The binder, a nanobody, covers a mostly helical surface of an HPt domain-containing protein from Psychrobacter, where nonpolar side chains lie among acidic and other polar ones. All structures and binding effects here come from computation, not measurement, and may be mistaken.

Target sequence: MDDTTNNNMLGQTDEEIINHEQFEDMRDLLEEDFVDLIQVYFADSKQRVAALRIAHQKDDNANGFETAHALKGASANLGTTQLVRLSSQLQEYCRERRINEQAVLIEDIAIALHRAEQEINQRLGQ

Starting nanobody: QVQLQESGGGLVQAGGSLRLSCAASGSIDSDVITGWYRQAPGKQREFVAISLAALGYDAGSVKGRFTISRDNAKNTVYLQMNSLEPEDTAVYYCNVIQKGKRYWGQGTQVTVSA

Computed backbone of the complex, before any changes:
Amino acid sequence: MDDTTNNNMLGQTDEEIINHEQFEDMRDLLEEDFVDLIQVYFADSKQRVAALRIAHQKDDNANGFETAHALKGASANLGTTQLVRLSSQLQEYCRERRINEQAVLIEDIAIALHRAEQEINQRLGQ
Amino acid sequence: QVQLQESGGGLVQAGGSLRLSCAASGSIDSDVITGWYRQAPGKQREFVAISLAALGYDAGSVKGRFTISRDNAKNTVYLQMNSLEPEDTAVYYCNVIQKGKRYWGQGTQVTVSA
Repeated sequence: MDDTTNNNMLGQTDEEIINHEQFEDMRDLLEEDFVDLIQVYFADSKQRVAALRIAHQKDDNANGFETAHALKGASANLGTTQLVRLSSQLQEYCRERRINEQAVLIEDIAIALHRAEQEINQRLGQ
Repeated sequence: QVQLQESGGGLVQAGGSLRLSCAASGSIDSDVITGWYRQAPGKQREFVAISLAALGYDAGSVKGRFTISRDNAKNTVYLQMNSLEPEDTAVYYCNVIQKGKRYWGQGTQVTVSA
């Protein structure tokens, strides 16, 4: 009975949710402003996920592209590296005019955003 | 290297509006952090608003009277200031954070008369 295949490894990724060094560098640069930035980032990112869902329903690749681009850029600054990858992926699909196929990717972005929020709240010590 | 130049300051009566511009030169990425700070005489520089990539956020310190925005095609950040009060009198600075370094402009004077 040797069904210890790579299933446990296939469902797991070494991809970090938050790049620790980049996150702490930004925290140090912004000091007391950092908490305000984080709160607004998650509020606006949740609005952008809702906009991606609308763009998907309307087959609106232009708005999907622009929204994914903005989410990617904001995430790159904070070091939410999983969101950077997923947002970049969606941006590429929008460039190919394939947003109508990406409902699952958009929900993966929503999940990644939730995970990033949980991890950041823990790092801030609640 | 980033060079920043603010403009749009001046004298305005209380209740009025101004729009500040911050033109950036050099290599500015679309994911750069930009912001506005102000410093009144004898006081410490304080945070006013920040833009994270294409996302604009204002600080609670101005309670929704100021709106930051960005025109990536013009490489310019704006601060729309409404319902100005005499206590808004200050030198306003734009700020860019890129690749772990913070850059400041030279500032523009905003004076709000009663």

Residues are numbered sequentially along each chain, not by an antibody scheme. Every replacement is in the binder, and each mutant is made from and compared with the reference, the best design so far.

Q: In CDR2, Ala53 rests against target Gly73. What does Ala53→Asp do?

A: It is predicted to be damaging, and the mutant has no reliable placement on the target. A larger, charged side chain probably fits poorly so close to the helix backbone.

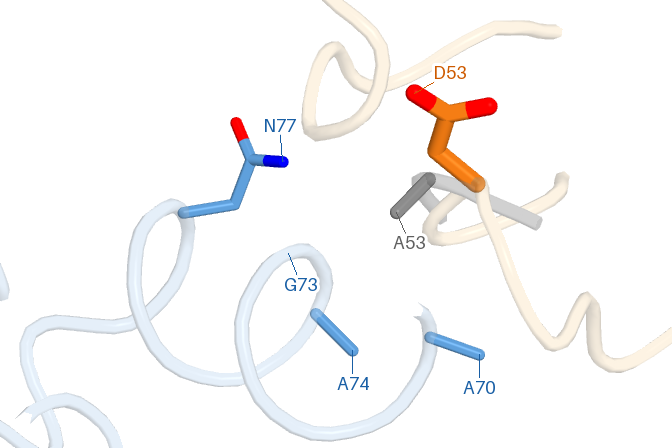
Ala53→Asp overlaid on the reference pose near target Ala70 and Gly73, with the old side chain gray, the new one orange and target residues blue. Here and below, any dashes link polar atoms that lie close in one sampled model; the description keeps to bonds found in a majority of the models.

Q: Tyr57, also in CDR2, lies against target Val40, Tyr41 and Asp44. How does Tyr57→Leu fare?

A: Predicted affinity decreases, and the binding mode becomes uncertain. Leucine may lack the reach and flat face needed to span this patch.

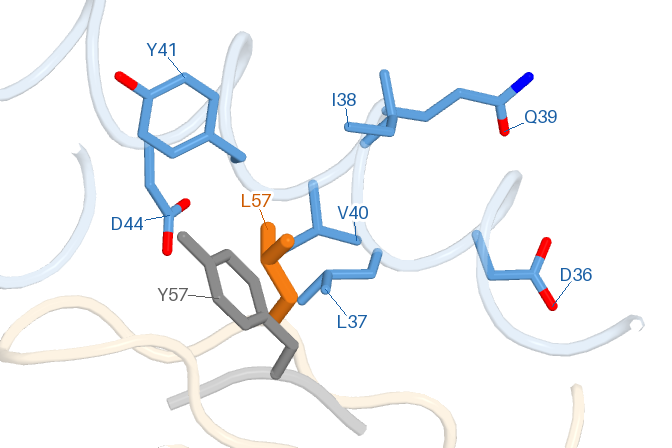
Tyr57→Leu overlaid on the reference pose near target Val40, Tyr41 and Asp44.

Q: Ile50 in CDR2 touches target Leu37. What follows from Ile50→Leu?

A: This mutant comes out ahead in the prediction and becomes the reference. Leu50 keeps Leu37 and adds target Val40, while binder Ile97 gains target Met26. Moving the branch farther from the backbone seems to improve the nonpolar fit.

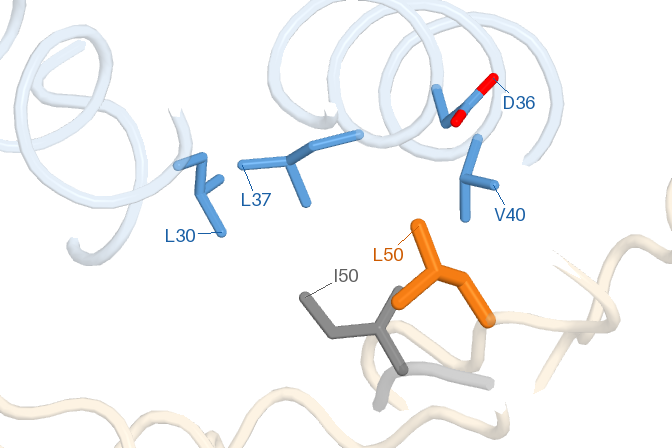
Ile50→Leu beside target Leu37 and Val40.

Q: Leu52 in CDR2 nestles against target Leu37, Tyr41 and Ala74. What is the effect of Leu52→Gly?

A: It is predicted to be strongly deleterious, with no dependable pose. Removing the side chain probably leaves a hydrophobic hollow unfilled and may loosen the loop.

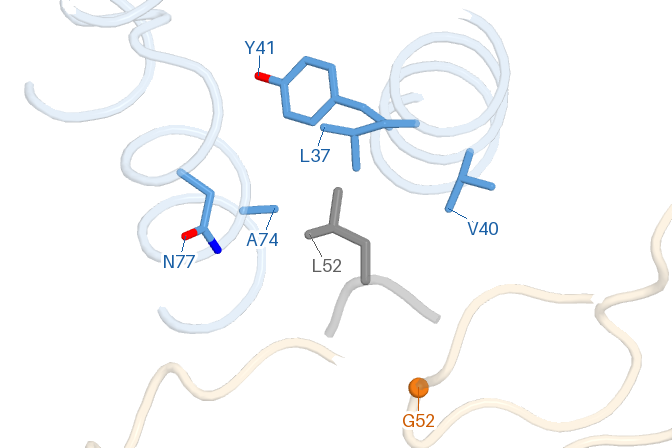
Leu52→Gly overlaid on the reference pose near target Leu37, Tyr41 and Ala74.

Q: Arg102 in CDR3 contacts target Leu29 and forms a salt bridge with target Asp33. What happens with Arg102→Lys?

A: The replacement is expected to hurt badly, and the complex cannot be modelled with confidence. Lysine keeps the charge, so arginine's length and broad guanidinium group may be what matter.

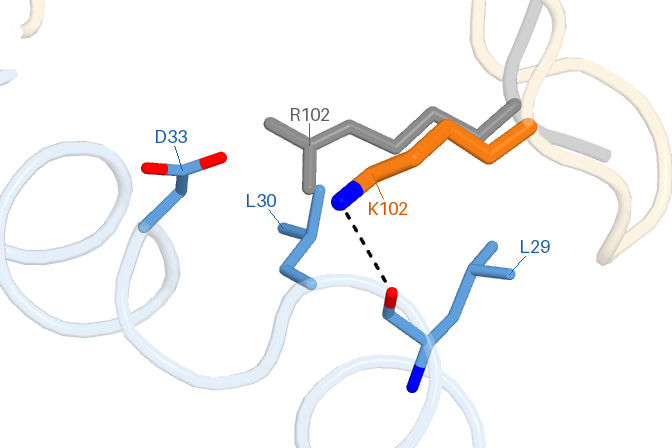
Arg102→Lys with target Leu29, Leu30 and Asp33.

Q: The binder's Ile33, in CDR1, meets target Met26, Leu37 and Asn77. How does Ile33→Asp compare?

A: Predicted affinity falls sharply, and no trustworthy pose emerges. Burying a carboxylate against methionine and leucine would likely cost hydration with little in return.

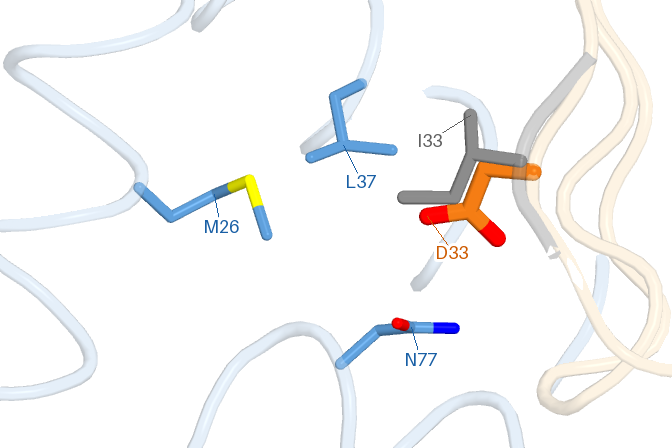
Ile33→Asp overlaid on the reference pose near target Met26, Leu37 and Asn77.

Q: In the current reference, Ala53 only grazes target Ala70. What does Ala53→Gly bring?

A: It comes out far behind in the prediction, without a settled binding mode. So faint a contact does not explain the loss, though glycine might make CDR2 too flexible.

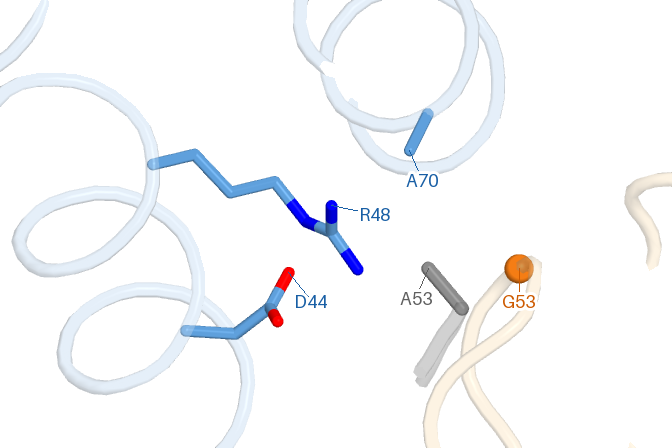
Ala53→Gly with target Asp44, Arg48 and Ala70.

Q: Ile97 in CDR3 sits against target Met26 and Leu30. What is the outcome of Ile97→Tyr?

A: It is predicted to be highly damaging, leaving the binder's position in doubt. The ring may be too bulky, or its hydroxyl unwelcome among nonpolar neighbours.

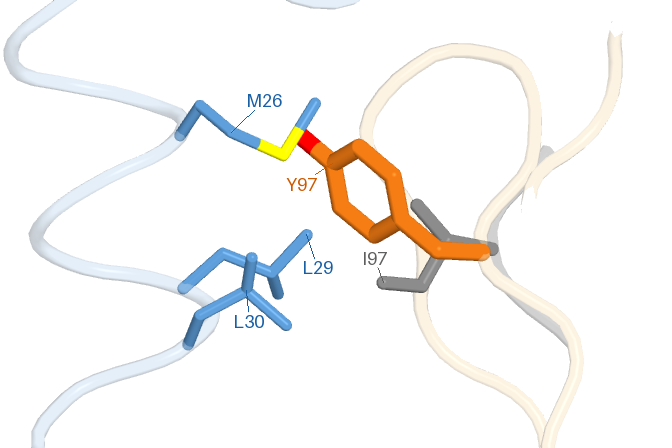
Ile97→Tyr overlaid on the reference pose near target Met26, Leu29 and Leu30.

Q: Ile97→Phe puts a ring with no hydroxyl where isoleucine touches target Met26 and Leu30. How does it do?

A: Predicted affinity again decreases steeply, with no credible pose. The hydroxyl alone therefore seems not to be the problem, and the site probably lacks room for an aromatic ring.

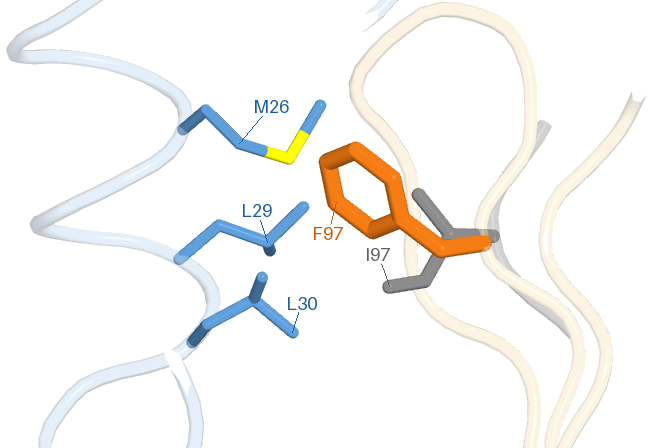
Ile97→Phe overlaid on the reference pose near target Met26, Leu29 and Leu30.

Q: Ile33→Val shortens the side chain that contacts target Met26, Leu37 and Asn77. What results?

A: The change is predicted to be deleterious. Val33 keeps Asn77 but loses Met26 and Leu37, and a hydrogen bond gained between binder Arg102 and the backbone of target Leu29 does not compensate. Together with the aspartate mutant, this suggests the position needs both nonpolar character and reach.

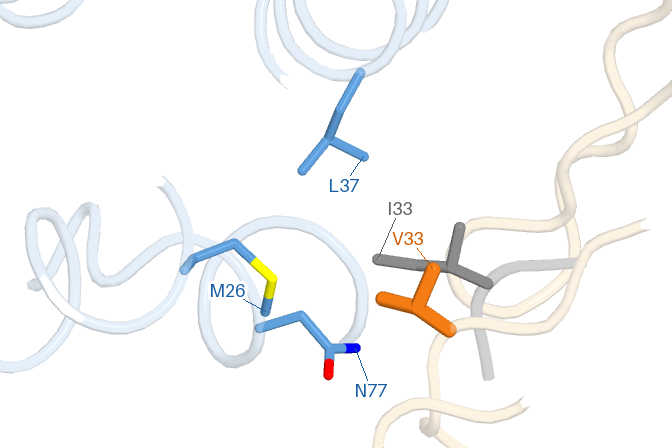
Ile33→Val beside target Met26, Leu37 and Asn77.

Q: Leu55 in CDR2 leans on target Asp44. What comes of Leu55→Asp?

A: It is predicted to be advantageous, and this mutant becomes the reference. Asp55 lies against target His69 and hydrogen bonds to it, although the like charge of target Glu66 is close by. Trading a mismatched nonpolar contact for a polar partnership plausibly outweighs that repulsion.

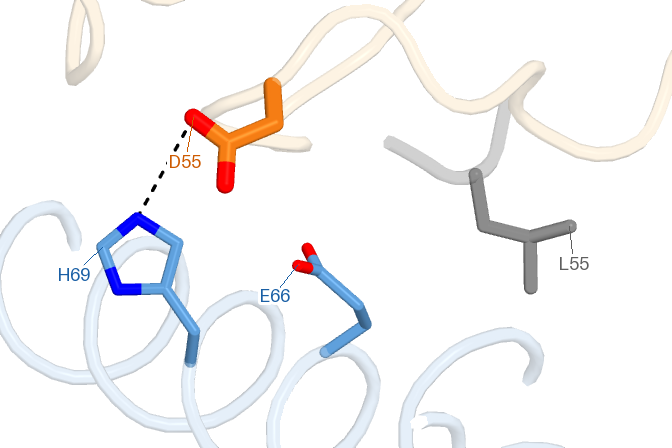
Leu55→Asp near target Glu66 and His69, with the old binder superposed on the new pose.

Q: Leu52 now touches target Leu37, Val40, Tyr41 and Ala74. What does Leu52→Met do?

A: It is predicted to be neutral, so the reference keeps leucine. Met52 loses Val40 but retains the other partners. Unlike glycine, a flexible nonpolar chain of similar size apparently fills the space adequately.

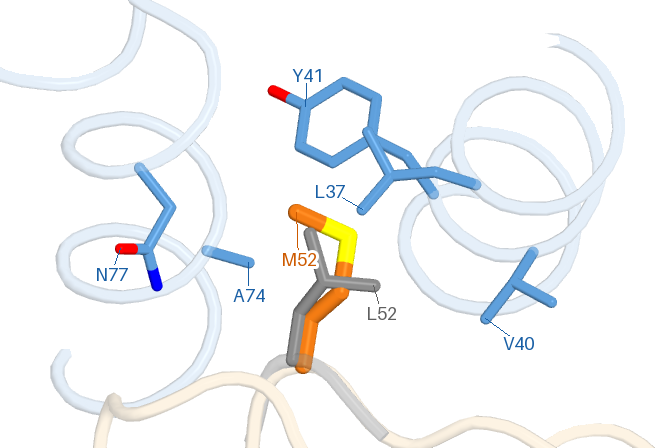
Leu52→Met among target Leu37, Val40, Tyr41 and Ala74.

Q: Asp55 hydrogen bonds to target His69 and sits near target Glu66. How does Asp55→Val fare?

A: This mutant lands far behind in the prediction. Val55 only brushes target Asp44 and Arg48, while binder Tyr57 gains a contact with target Val40. Valine's side chain cannot hydrogen bond and, like leucine, seems ill suited to these polar surroundings.

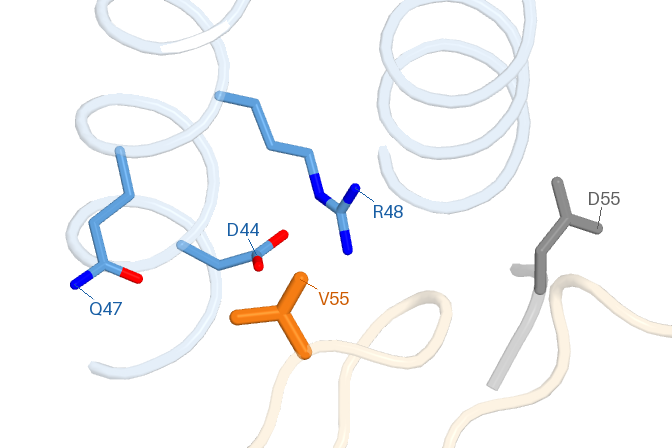
Asp55→Val near target Asp44, Gln47 and Arg48, with the old binder superposed on the new pose.

Q: Asp31 in CDR1 hydrogen bonds through its backbone to target Asn77. What is the effect of Asp31→Asn?

A: Predicted affinity increases, and the reference takes on Asn31. The new residue hydrogen bonds to Asn77 and also settles against target Gly73. A neutral amide, able to both donate and accept hydrogen bonds, is probably easier to hold against this helix than a carboxylate.

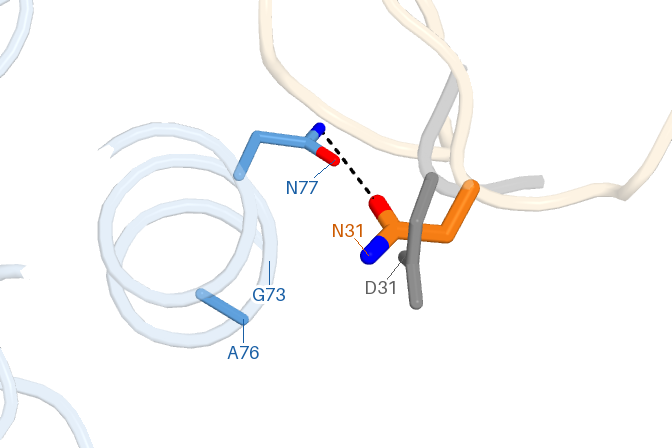
Asp31→Asn beside target Gly73, Ala76 and Asn77.

Q: With Asn31 in place, Asp55 makes only slight contact with target His69. What does Asp55→Val do in this setting?

A: It is expected to hurt, though less than before. Val55 again merely skims target Asp44 and Arg48. The smaller loss may reflect the absence of a His69 hydrogen bond to give up, while the remaining penalty suggests that polarity itself suits this position.

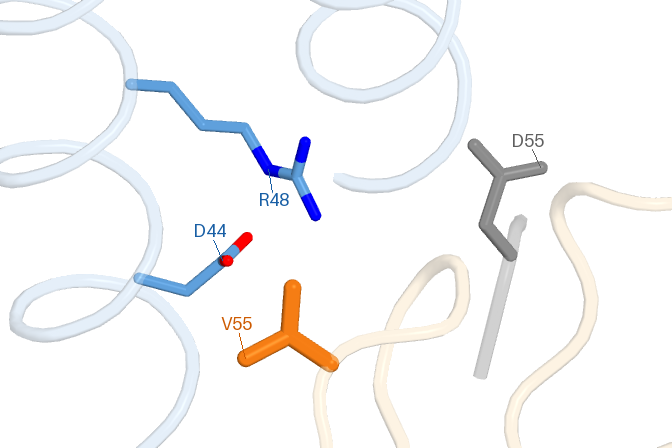
Asp55→Val near target Asp44 and Arg48, with the old binder superposed on the new pose.

Q: Arg102 now lies along target Leu29, Leu30 and Asp33, forming a salt bridge with the aspartate. How does Arg102→Lys compare here?

A: Once more it is predicted to be strongly deleterious. Lys102 keeps the salt bridge and the Leu29 contact but no longer packs against Leu30 or Asp33. Arginine thus appears to supply shape and surface as well as charge.

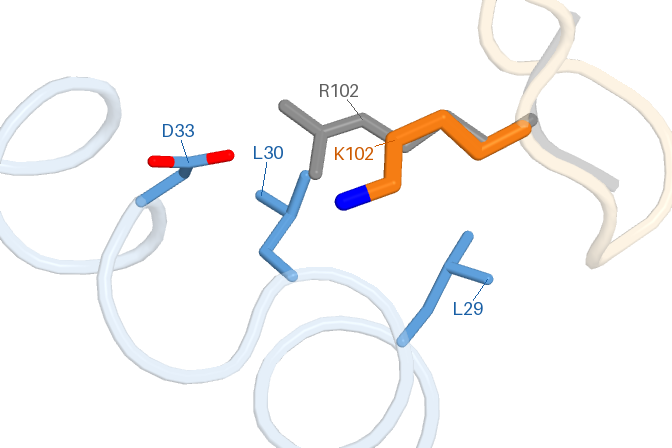
Arg102→Lys beside target Leu29, Leu30 and Asp33.

The best design overall carries Asp31→Asn + Ile50→Leu + Leu55→Asp. It comes out far ahead of the start in the prediction, and its modelled interface is moderately confident.

Final nanobody: QVQLQESGGGLVQAGGSLRLSCAASGSIDSNVITGWYRQAPGKQREFVALSLAADGYDAGSVKGRFTISRDNAKNTVYLQMNSLEPEDTAVYYCNVIQKGKRYWGQGTQVTVSA

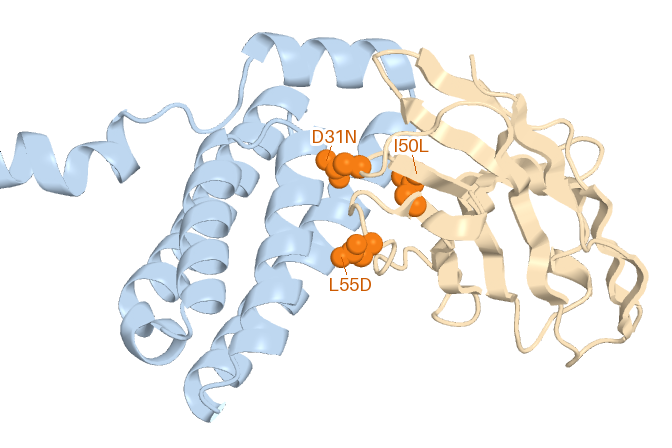
The whole final complex, with the target pale blue, the binder pale orange and the side chains that differ from the start as orange spheres.

On this target, the predictions favor a closely fitted aliphatic core. Binder Ile33 and Ile97 cover target Met26 and, between them, Leu30 and Leu37. Binder Leu50 and Leu52 cover target Leu37 and Val40, with Leu52 extending to Tyr41 and Ala74, and methionine is predicted to be tolerated at 52.

Around that core, they favor arginine at binder position 102 against target Leu29, Leu30 and Asp33, and a neutral amide at 31 beside target Gly73 and Asn77. Alanine is preferred at 53, as are aspartate at 55 and tyrosine at 57, although these last two make no clear contact in the final model. Binder framework residues also take part, with Tyr37 on target Asp33, Phe47 on target Asp36 and Val40, and Arg45 forming salt bridges with target Glu32 and Asp33, but none of them was varied.

The predictions argue against aromatic rings at binder position 97, a shorter or charged side chain at 33, glycine at 52 or 53, aspartate at 53, nonpolar side chains at 55, leucine at 57 and lysine in place of Arg102.